Editing a helical minibinder against a Brachybacterium Tat pathway signal sequence domain protein

A valine on one of the target's strands sits in the middle of this site, between a proline-rich loop and a polar threonine and asparagine pair. The target is a Tat pathway signal sequence domain protein from Brachybacterium, or possibly one domain of it. All structures and outcomes here are computed with a structural model, so they are plausible predictions that no experiment has checked.

Target sequence: MSSTARSVTTRRSMMKGMAWAAPAMTMAVAAPALAASPPIDPPPVMAVLNTNASCKVTGGIHKYRLVFTFTNSGSDAMVKMSSVSVTPNSGSPVTFPVSDEAPFSLPAGGEEVVTYESDKAGNMANGTAVATFEYKDATGVVQAVTQEFAVPSLPPCKN

Starting binder, 63 residues: QSAERRLRFLYRVVRRLKRANDRVEYRQMAEVFVPYARRLAREQPDDPRLRAAIDEFLAELSS

Co-folded model of the target and the binder:
Amino acid sequence: MSSTARSVTTRRSMMKGMAWAAPAMTMAVAAPALAASPPIDPPPVMAVLNTNASCKVTGGIHKYRLVFTFTNSGSDAMVKMSSVSVTPNSGSPVTFPVSDEAPFSLPAGGEEVVTYESDKAGNMANGTAVATFEYKDATGVVQAVTQEFAVPSLPPCKN
Amino acid sequence: QSAERRLRFLYRVVRRLKRANDRVEYRQMAEVFVPYARRLAREQPDDPRLRAAIDEFLAELSS
Repeated sequence: MSSTARSVTTRRSMMKGMAWAAPAMTMAVAAPALAASPPIDPPPVMAVLNTNASCKVTGGIHKYRLVFTFTNSGSDAMVKMSSVSVTPNSGSPVTFPVSDEAPFSLPAGGEEVVTYESDKAGNMANGTAVATFEYKDATGVVQAVTQEFAVPSLPPCKN
Repeated sequence: QSAERRLRFLYRVVRRLKRANDRVEYRQMAEVFVPYARRLAREQPDDPRLRAAIDEFLAELSS
């Protein structure tokens, strides 16, 4: 509907232009009502939560430590994690201080494993993680993807 | 055939997760892969090679 092509102050405007609206990745959840929705291709850059590598930091300040694997089925890209939060099944969302994370390279057909730790978490119970990341290829156009992940009861991190 | 290349890449990832017995990760990727594969089969009814590949992929994942 808006005809103005991204000429305004563009903070986060790229997220609005994406084929993947914020809930697009949750369409992989089997929801029969979504069968009538227009088809949505998965984004070329996707993340998987590595629950076997993820853990909860204990013994001091309690934090989630989440390990993600990013995969790229498209062209060479740069990727930046823009936000991560975990909402325990019973409790308030816990944020992750990812704003200072540097972008990383993700070649076509490549994979990259990245670890993020949350802010102090009073409750490290199982719940739902929501991550938003951005990627761009050689065209320089930033694409945004939001994915949800089930977070199981995680083991204490090994030391 | 860009869509087919992407499908085969995603299948390799899903298969690797299944063989590694990474059940949570497998579910995450399979929930993306399976609907995508089925949609491609529906949208290209006159591509028997792609349809056969998709059937094989889905059969292997269900085993």

That valine, target V48, lies against E25 and M29 of the binder's second helix. Further along this helix, V32, Y36 and R39 meet the target between P39 and M46. From the first helix, R6 and F9 gather around target S73, and R16 forms a salt bridge with target E111.

The first design makes the edit N21G in the loop between these helices, where the asparagine has no steady target contact. It scores level with the starting sequence and is not kept. Glycine makes no contact either, and the small packing shifts along the second helix bring no net benefit.

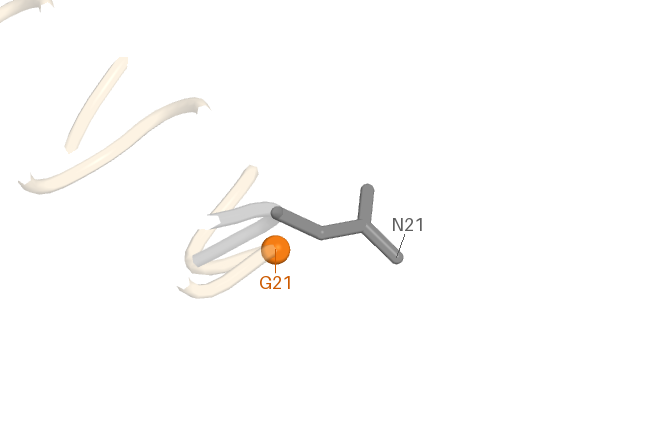
Close-up of N21G, with the old side chain gray and the new one orange; target residues, blue in these views, are too distant to appear here. The close-ups each come from a single predicted structure, whose polar contacts are dashed; the text follows the consensus of the predictions, so the two can differ.

F9N+E25H changes two interface residues. Binder F9 rests against target T71, N72, S73 and G109, while E25 lies along V48, L49 and N50 and hydrogen-bonds to T51. The pair is strongly disfavored by the calculation, which cannot place the binder reliably. Losing the broad aromatic contact is a plausible cause, but the histidine may contribute too.

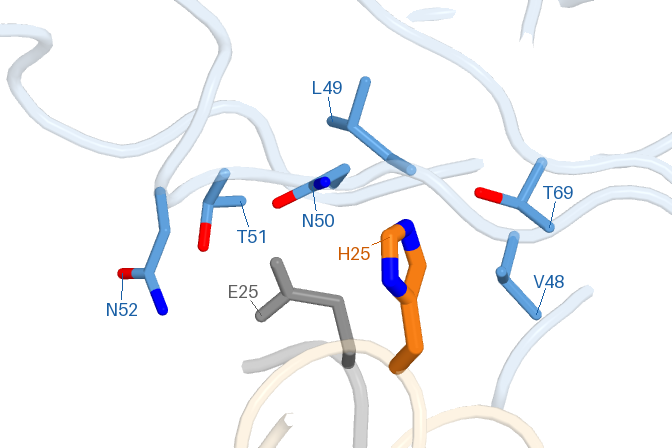
E25H, shown with target V48, L49, N50, T51, N52 and T69.

V32I adds a carbon to a second-helix side chain that touches target P42 and M46. Predicted affinity rises, and this becomes the parent sequence. Isoleucine retains both contacts and also reaches target V29, probably filling this nonpolar patch more completely.

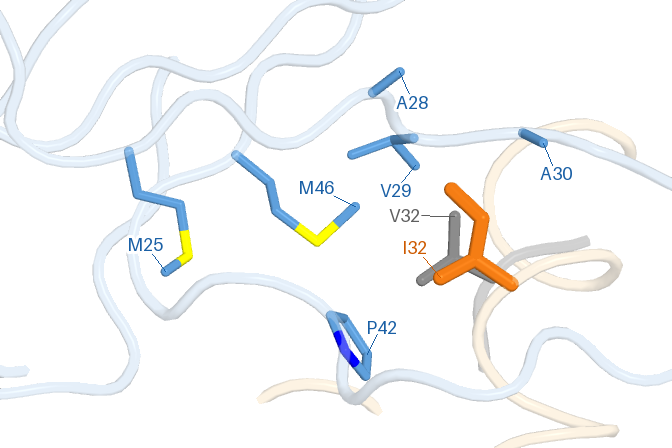
V32I among target residues including V29, P42 and M46.

E25A trims the binder glutamate that lies against target V48, L49 and T51 and hydrogen-bonds to the side chain and backbone of T51. The predicted effect is positive, and the edit is carried forward. Alanine only grazes those residues, but the backbones of binder A20 and N21 now bond to target N52, replacing a bond from D22, and binder V13 meets T71. A small side chain may let the loop settle closer while avoiding the cost of partly burying a charge.

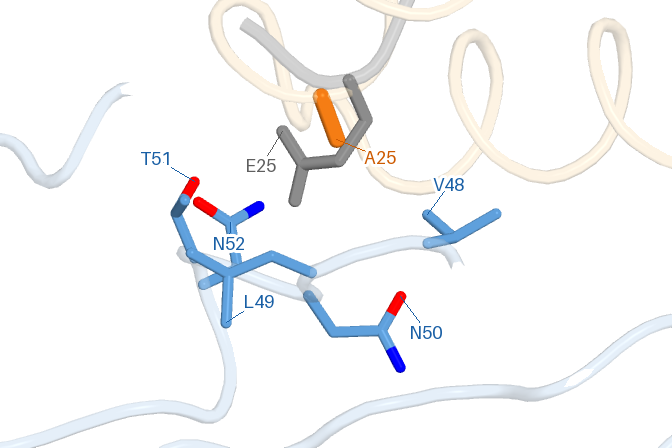
E25A beside the target stretch from V48 to N52.

A41R puts a long, charged side chain in place of a second-helix alanine with no lasting target contact. It scores far below the parent sequence. Arginine also stays off the target, yet binder V13 loses T71 and Q28 loses its bond to the A150 backbone, while R39 gains contact with P39. The arginine may disturb how the binder's own helices pack.

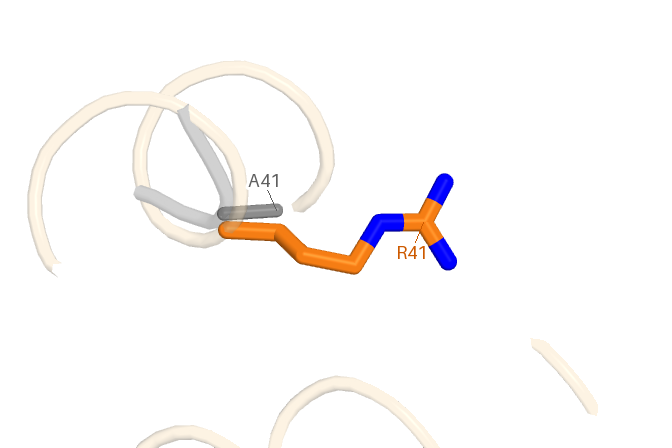
A41R, with no target residue near enough to draw.

In L17K+I32Y, the edits fall on a first-helix leucine touching target V48 and the isoleucine touching V29 and M46. Predicted affinity falls sharply, and no dependable complex emerges. Lysine would bring charge to a nonpolar contact and tyrosine may be too bulky for its patch, but their effects cannot be separated.

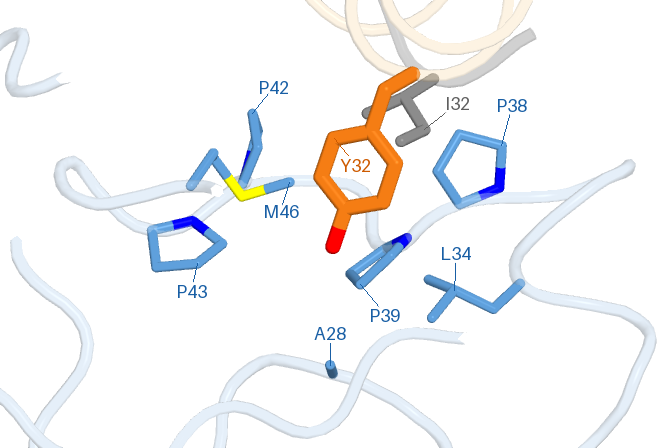
I32Y with nearby target residues, including A28, P42, P43 and M46.

E31G removes a second-helix glutamate that does not engage the target. The predicted effect is neutral, so the parent sequence stands. Glycine adds no contact, and the acidic side chain appears dispensable.

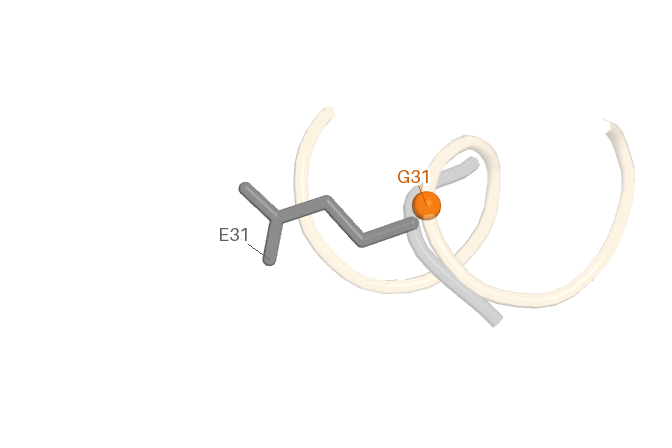
E31G, with no target residue within drawing range.

M29N+E31G pairs that same edit with a change to the binder methionine resting on target V48. This design is favored by the calculation, and both edits enter the parent sequence. N29 still touches V48, G31 stays clear of the target, and binder F33 loses its contact with P42. Since E31G alone is neutral, the gain probably comes from M29N or from the combination. A shorter side chain may fit better against the strand, though the contacts do not establish why.

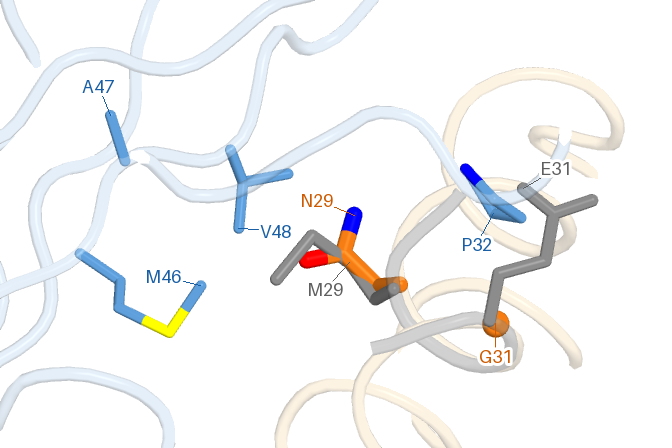
M29N+E31G, shown with target P32, M46, A47 and V48.

R5A+F57V shortens residues in the binder's first and third helices, neither in steady contact with the target. The design scores below the parent sequence. Neither replacement touches the target, so the cause may be internal, such as poorer core packing without the phenylalanine.

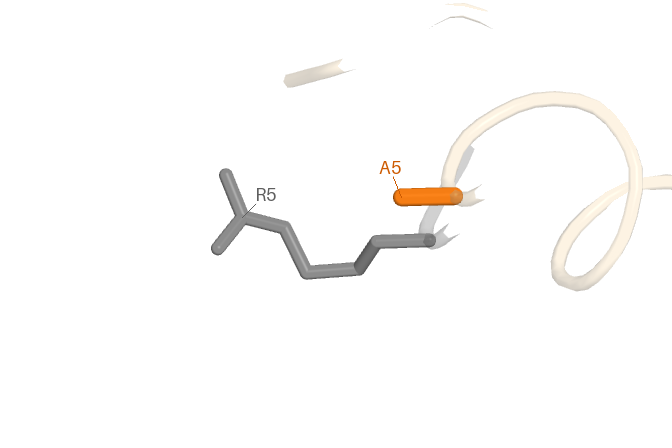
R5A from the R5A+F57V design, with no target residue close enough to show.

R12K+N21G alters a first-helix arginine that has no target partner and the loop asparagine, which now brushes target N52. Predicted affinity is essentially unchanged, and neither edit is retained. Lysine stays off the target and glycine still brushes N52, suggesting that this light contact needs no side chain.

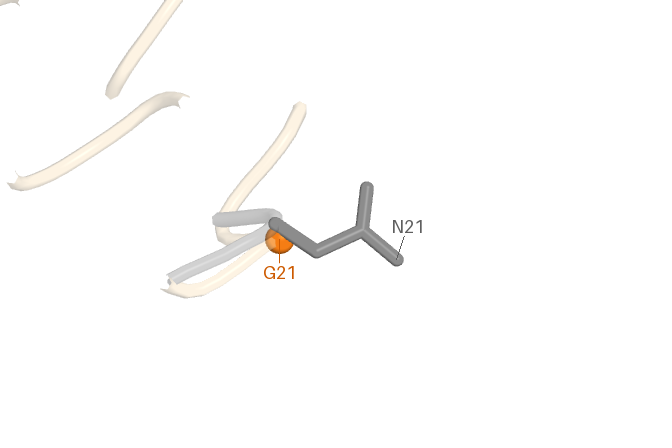
N21G from the R12K+N21G design, with no target residue in drawing range.

Next comes R5A alone, at the first-helix arginine with no steady contact. It scores about the same as the parent sequence, which stays in place. Alanine makes no contact either, and the result points to F57V, alone or in combination, as the source of the earlier decline.

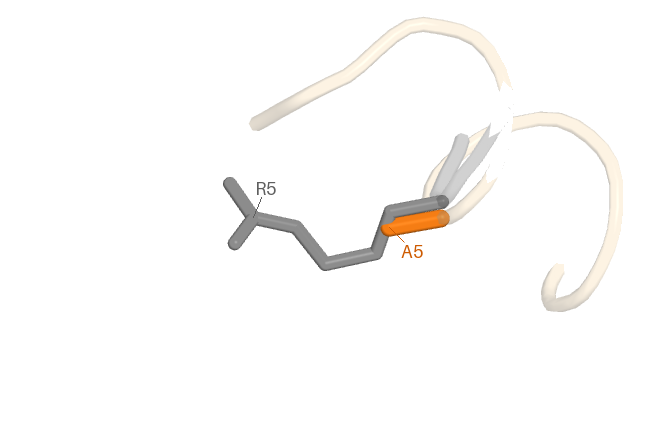
R5A as a single edit, with no target residue near enough to appear.

D22A removes the binder's loop aspartate, which at this stage sits against target T51 and N52, hydrogen-bonding to both backbones and to the T51 hydroxyl. The predicted effect is strongly negative. The binder's placement becomes uncertain, probably because a methyl group cannot accept the hydrogen bonds that anchor this end of the interface.

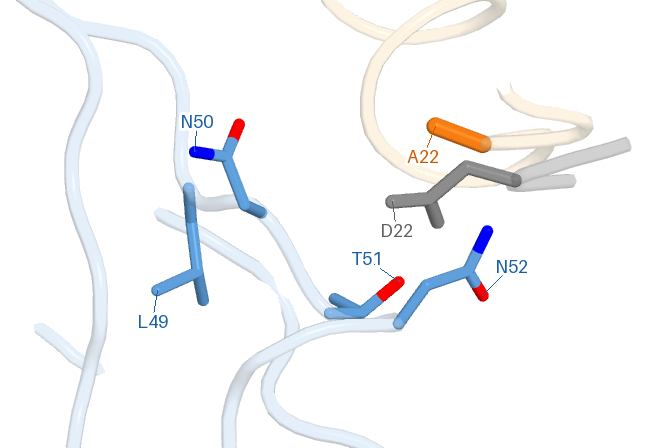
D22A next to target L49, N50, T51 and N52.

A53V enlarges a third-helix alanine that has no regular contact with the target. The calculation is indifferent, and the edit is left behind. Valine likewise finds no target partner, and the binder seems to accommodate its bulk.

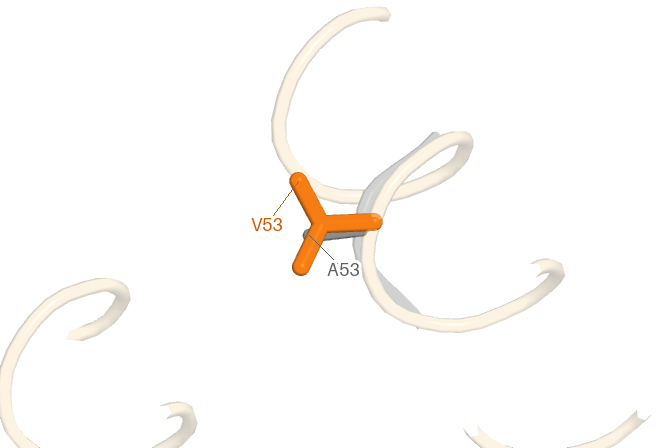
A53V, with the target too distant to draw.

R6M replaces the first-helix arginine that hydrogen-bonds to the backbone of target P42 and P43 and both touches and bonds to S73. Predicted affinity falls steeply, with no trustworthy bound arrangement. Proline backbones offer carbonyl oxygens that need a hydrogen-bond donor, and methionine's inability to supply one likely explains the loss.

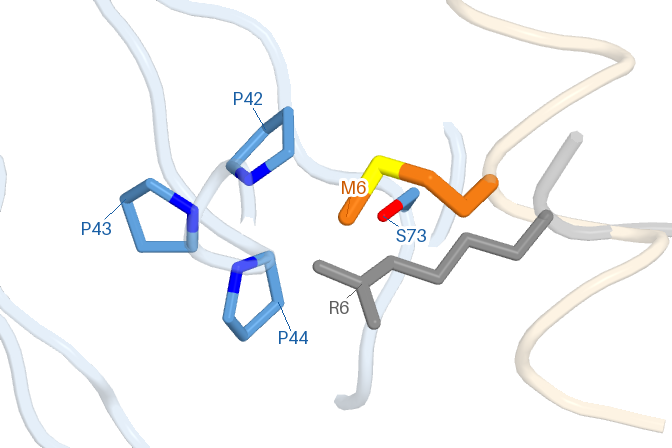
R6M, shown with target P42, P43, P44 and S73.

Q1Y places an aromatic ring at the binder's N terminus, where glutamine has no steady contact. The edit is disfavored by the calculation. Tyrosine does reach target S73, and binder F33 picks up P42 and M46, so the added contacts leave the decline unexplained.

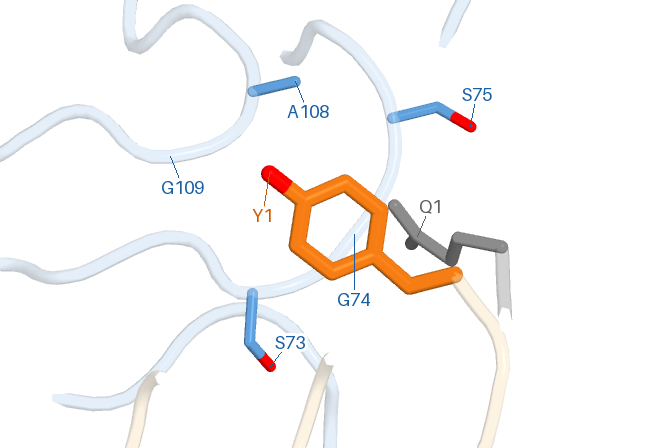
Q1Y near target S73, G74, S75, A108 and G109.

L17V shortens the first-helix leucine that leans on target V48. The design scores far below the parent sequence. Valine only skims V48, although binder F33 gains contact with P42 and M46. Leucine's reach probably matters, and valine is also less suited to a helix. The earlier L17K+I32Y result is consistent with a need for a long, nonpolar side chain here.

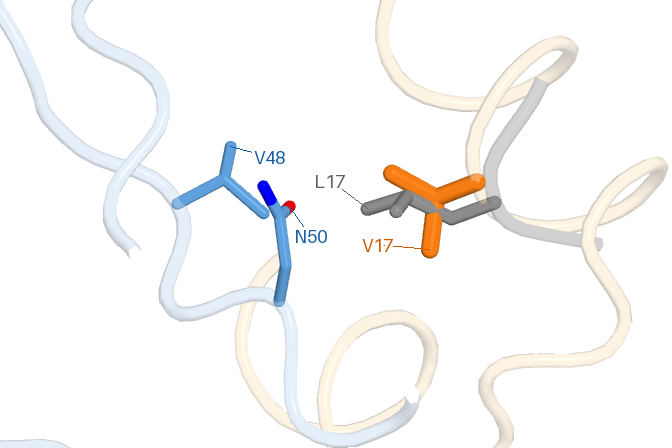
L17V beside target V48 and N50.

R5A+R12K combines edits at two first-helix arginines, neither engaged with the target. Predicted affinity holds steady, and the parent sequence is unchanged. The replacements form no contacts, which fits the tolerance already seen at both positions.

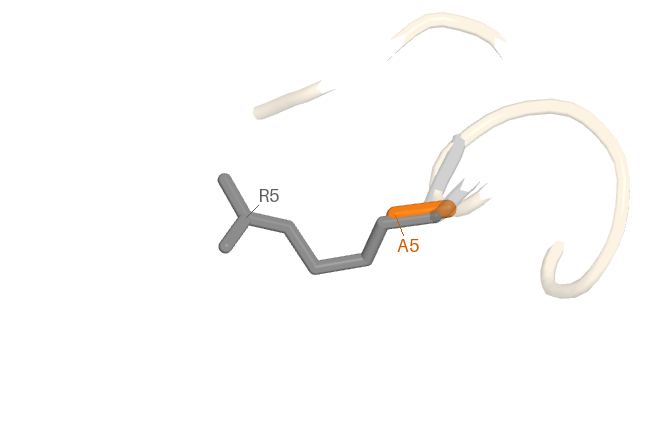
R5A from the R5A+R12K design, with no target residue close enough to include.

D22W puts tryptophan in place of the loop aspartate bonded to target T51 and N52. The calculation strongly disfavors it and finds no reliable position for the binder. With both a small and a large replacement faring badly, the likely requirement is aspartate's compact set of hydrogen-bond acceptors.

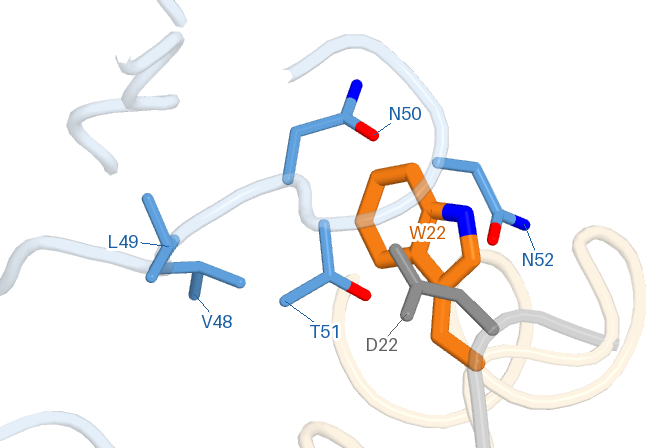
D22W alongside the target stretch from V48 to N52.

A25T adds a branched, polar side chain where the binder's alanine lightly touches target V48, L49 and T51. The predicted effect is negative and large. Threonine bonds to the L49 backbone and binder F33 gains P42 and M46, but binder D22 loses its bond to the N52 backbone. As with glutamate, and possibly histidine, extra bulk here may keep the neighboring loop from seating well.

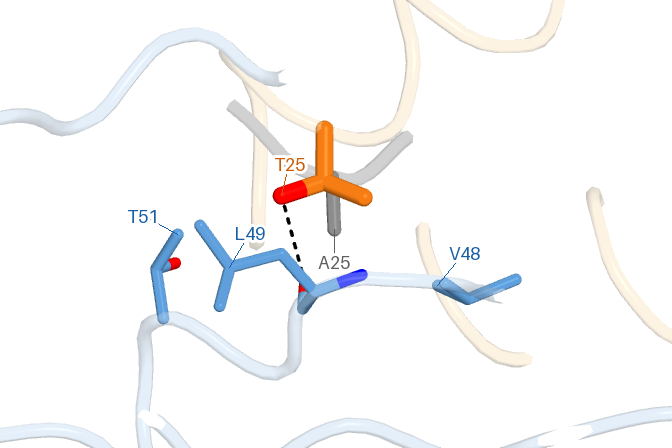
A25T, shown with target V48, L49 and T51.

The best design overall is E25A+M29N+E31G+V32I, which scores far above the starting binder and has a confidently predicted interface.

Final sequence: QSAERRLRFLYRVVRRLKRANDRVAYRQNAGIFVPYARRLAREQPDDPRLRAAIDEFLAELSS

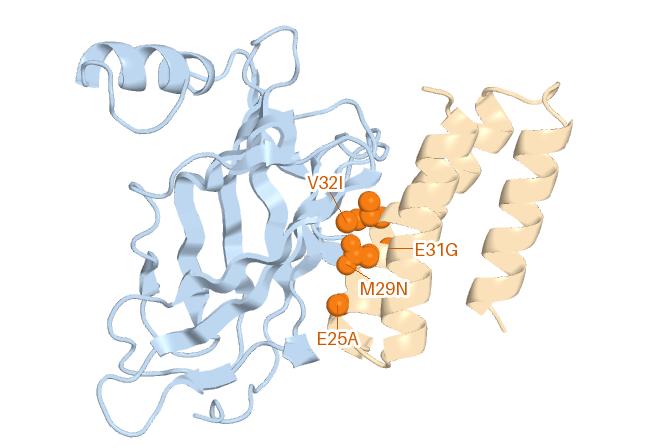
The whole final complex, with the target pale blue, the binder pale orange and the side chains that differ from the start as orange spheres.

The predictions favor a binder with two polar anchors and close nonpolar packing between them. One anchor is arginine at binder position 6, donating hydrogen bonds to target S73 and the backbone of P42 and P43. The other is aspartate at 22, accepting them from target T51 and N52. Between these, the calculation prefers leucine at 17 against V48, isoleucine at 32 against V29, P42 and M46, and a side chain as small as alanine at 25. Asparagine at 29 is favored beside V48, though it is seen only together with glycine at 31.

Other binder residues complete the modelled interface without having been edited singly. F9 covers target T71, N72, S73 and G109, V24 touches T51, A150 and P152, and Y36 lies on D41 and P42. Binder Q28 bonds to the backbone of E148 and A150, the A20 backbone bonds to N52, and R16 and R39 pair with target E111 and D41, respectively.

Binder positions 5, 12, 21, 31 and 53 tolerate the replacements tried. The predictions argue against replacing either anchor, shortening L17, enlarging A25, or putting tyrosine at 1 or arginine at 41, and less certainly against shrinking F9 or F57. An extra contact does not by itself raise predicted affinity, particularly when it comes with the loss of an anchor's hydrogen bond.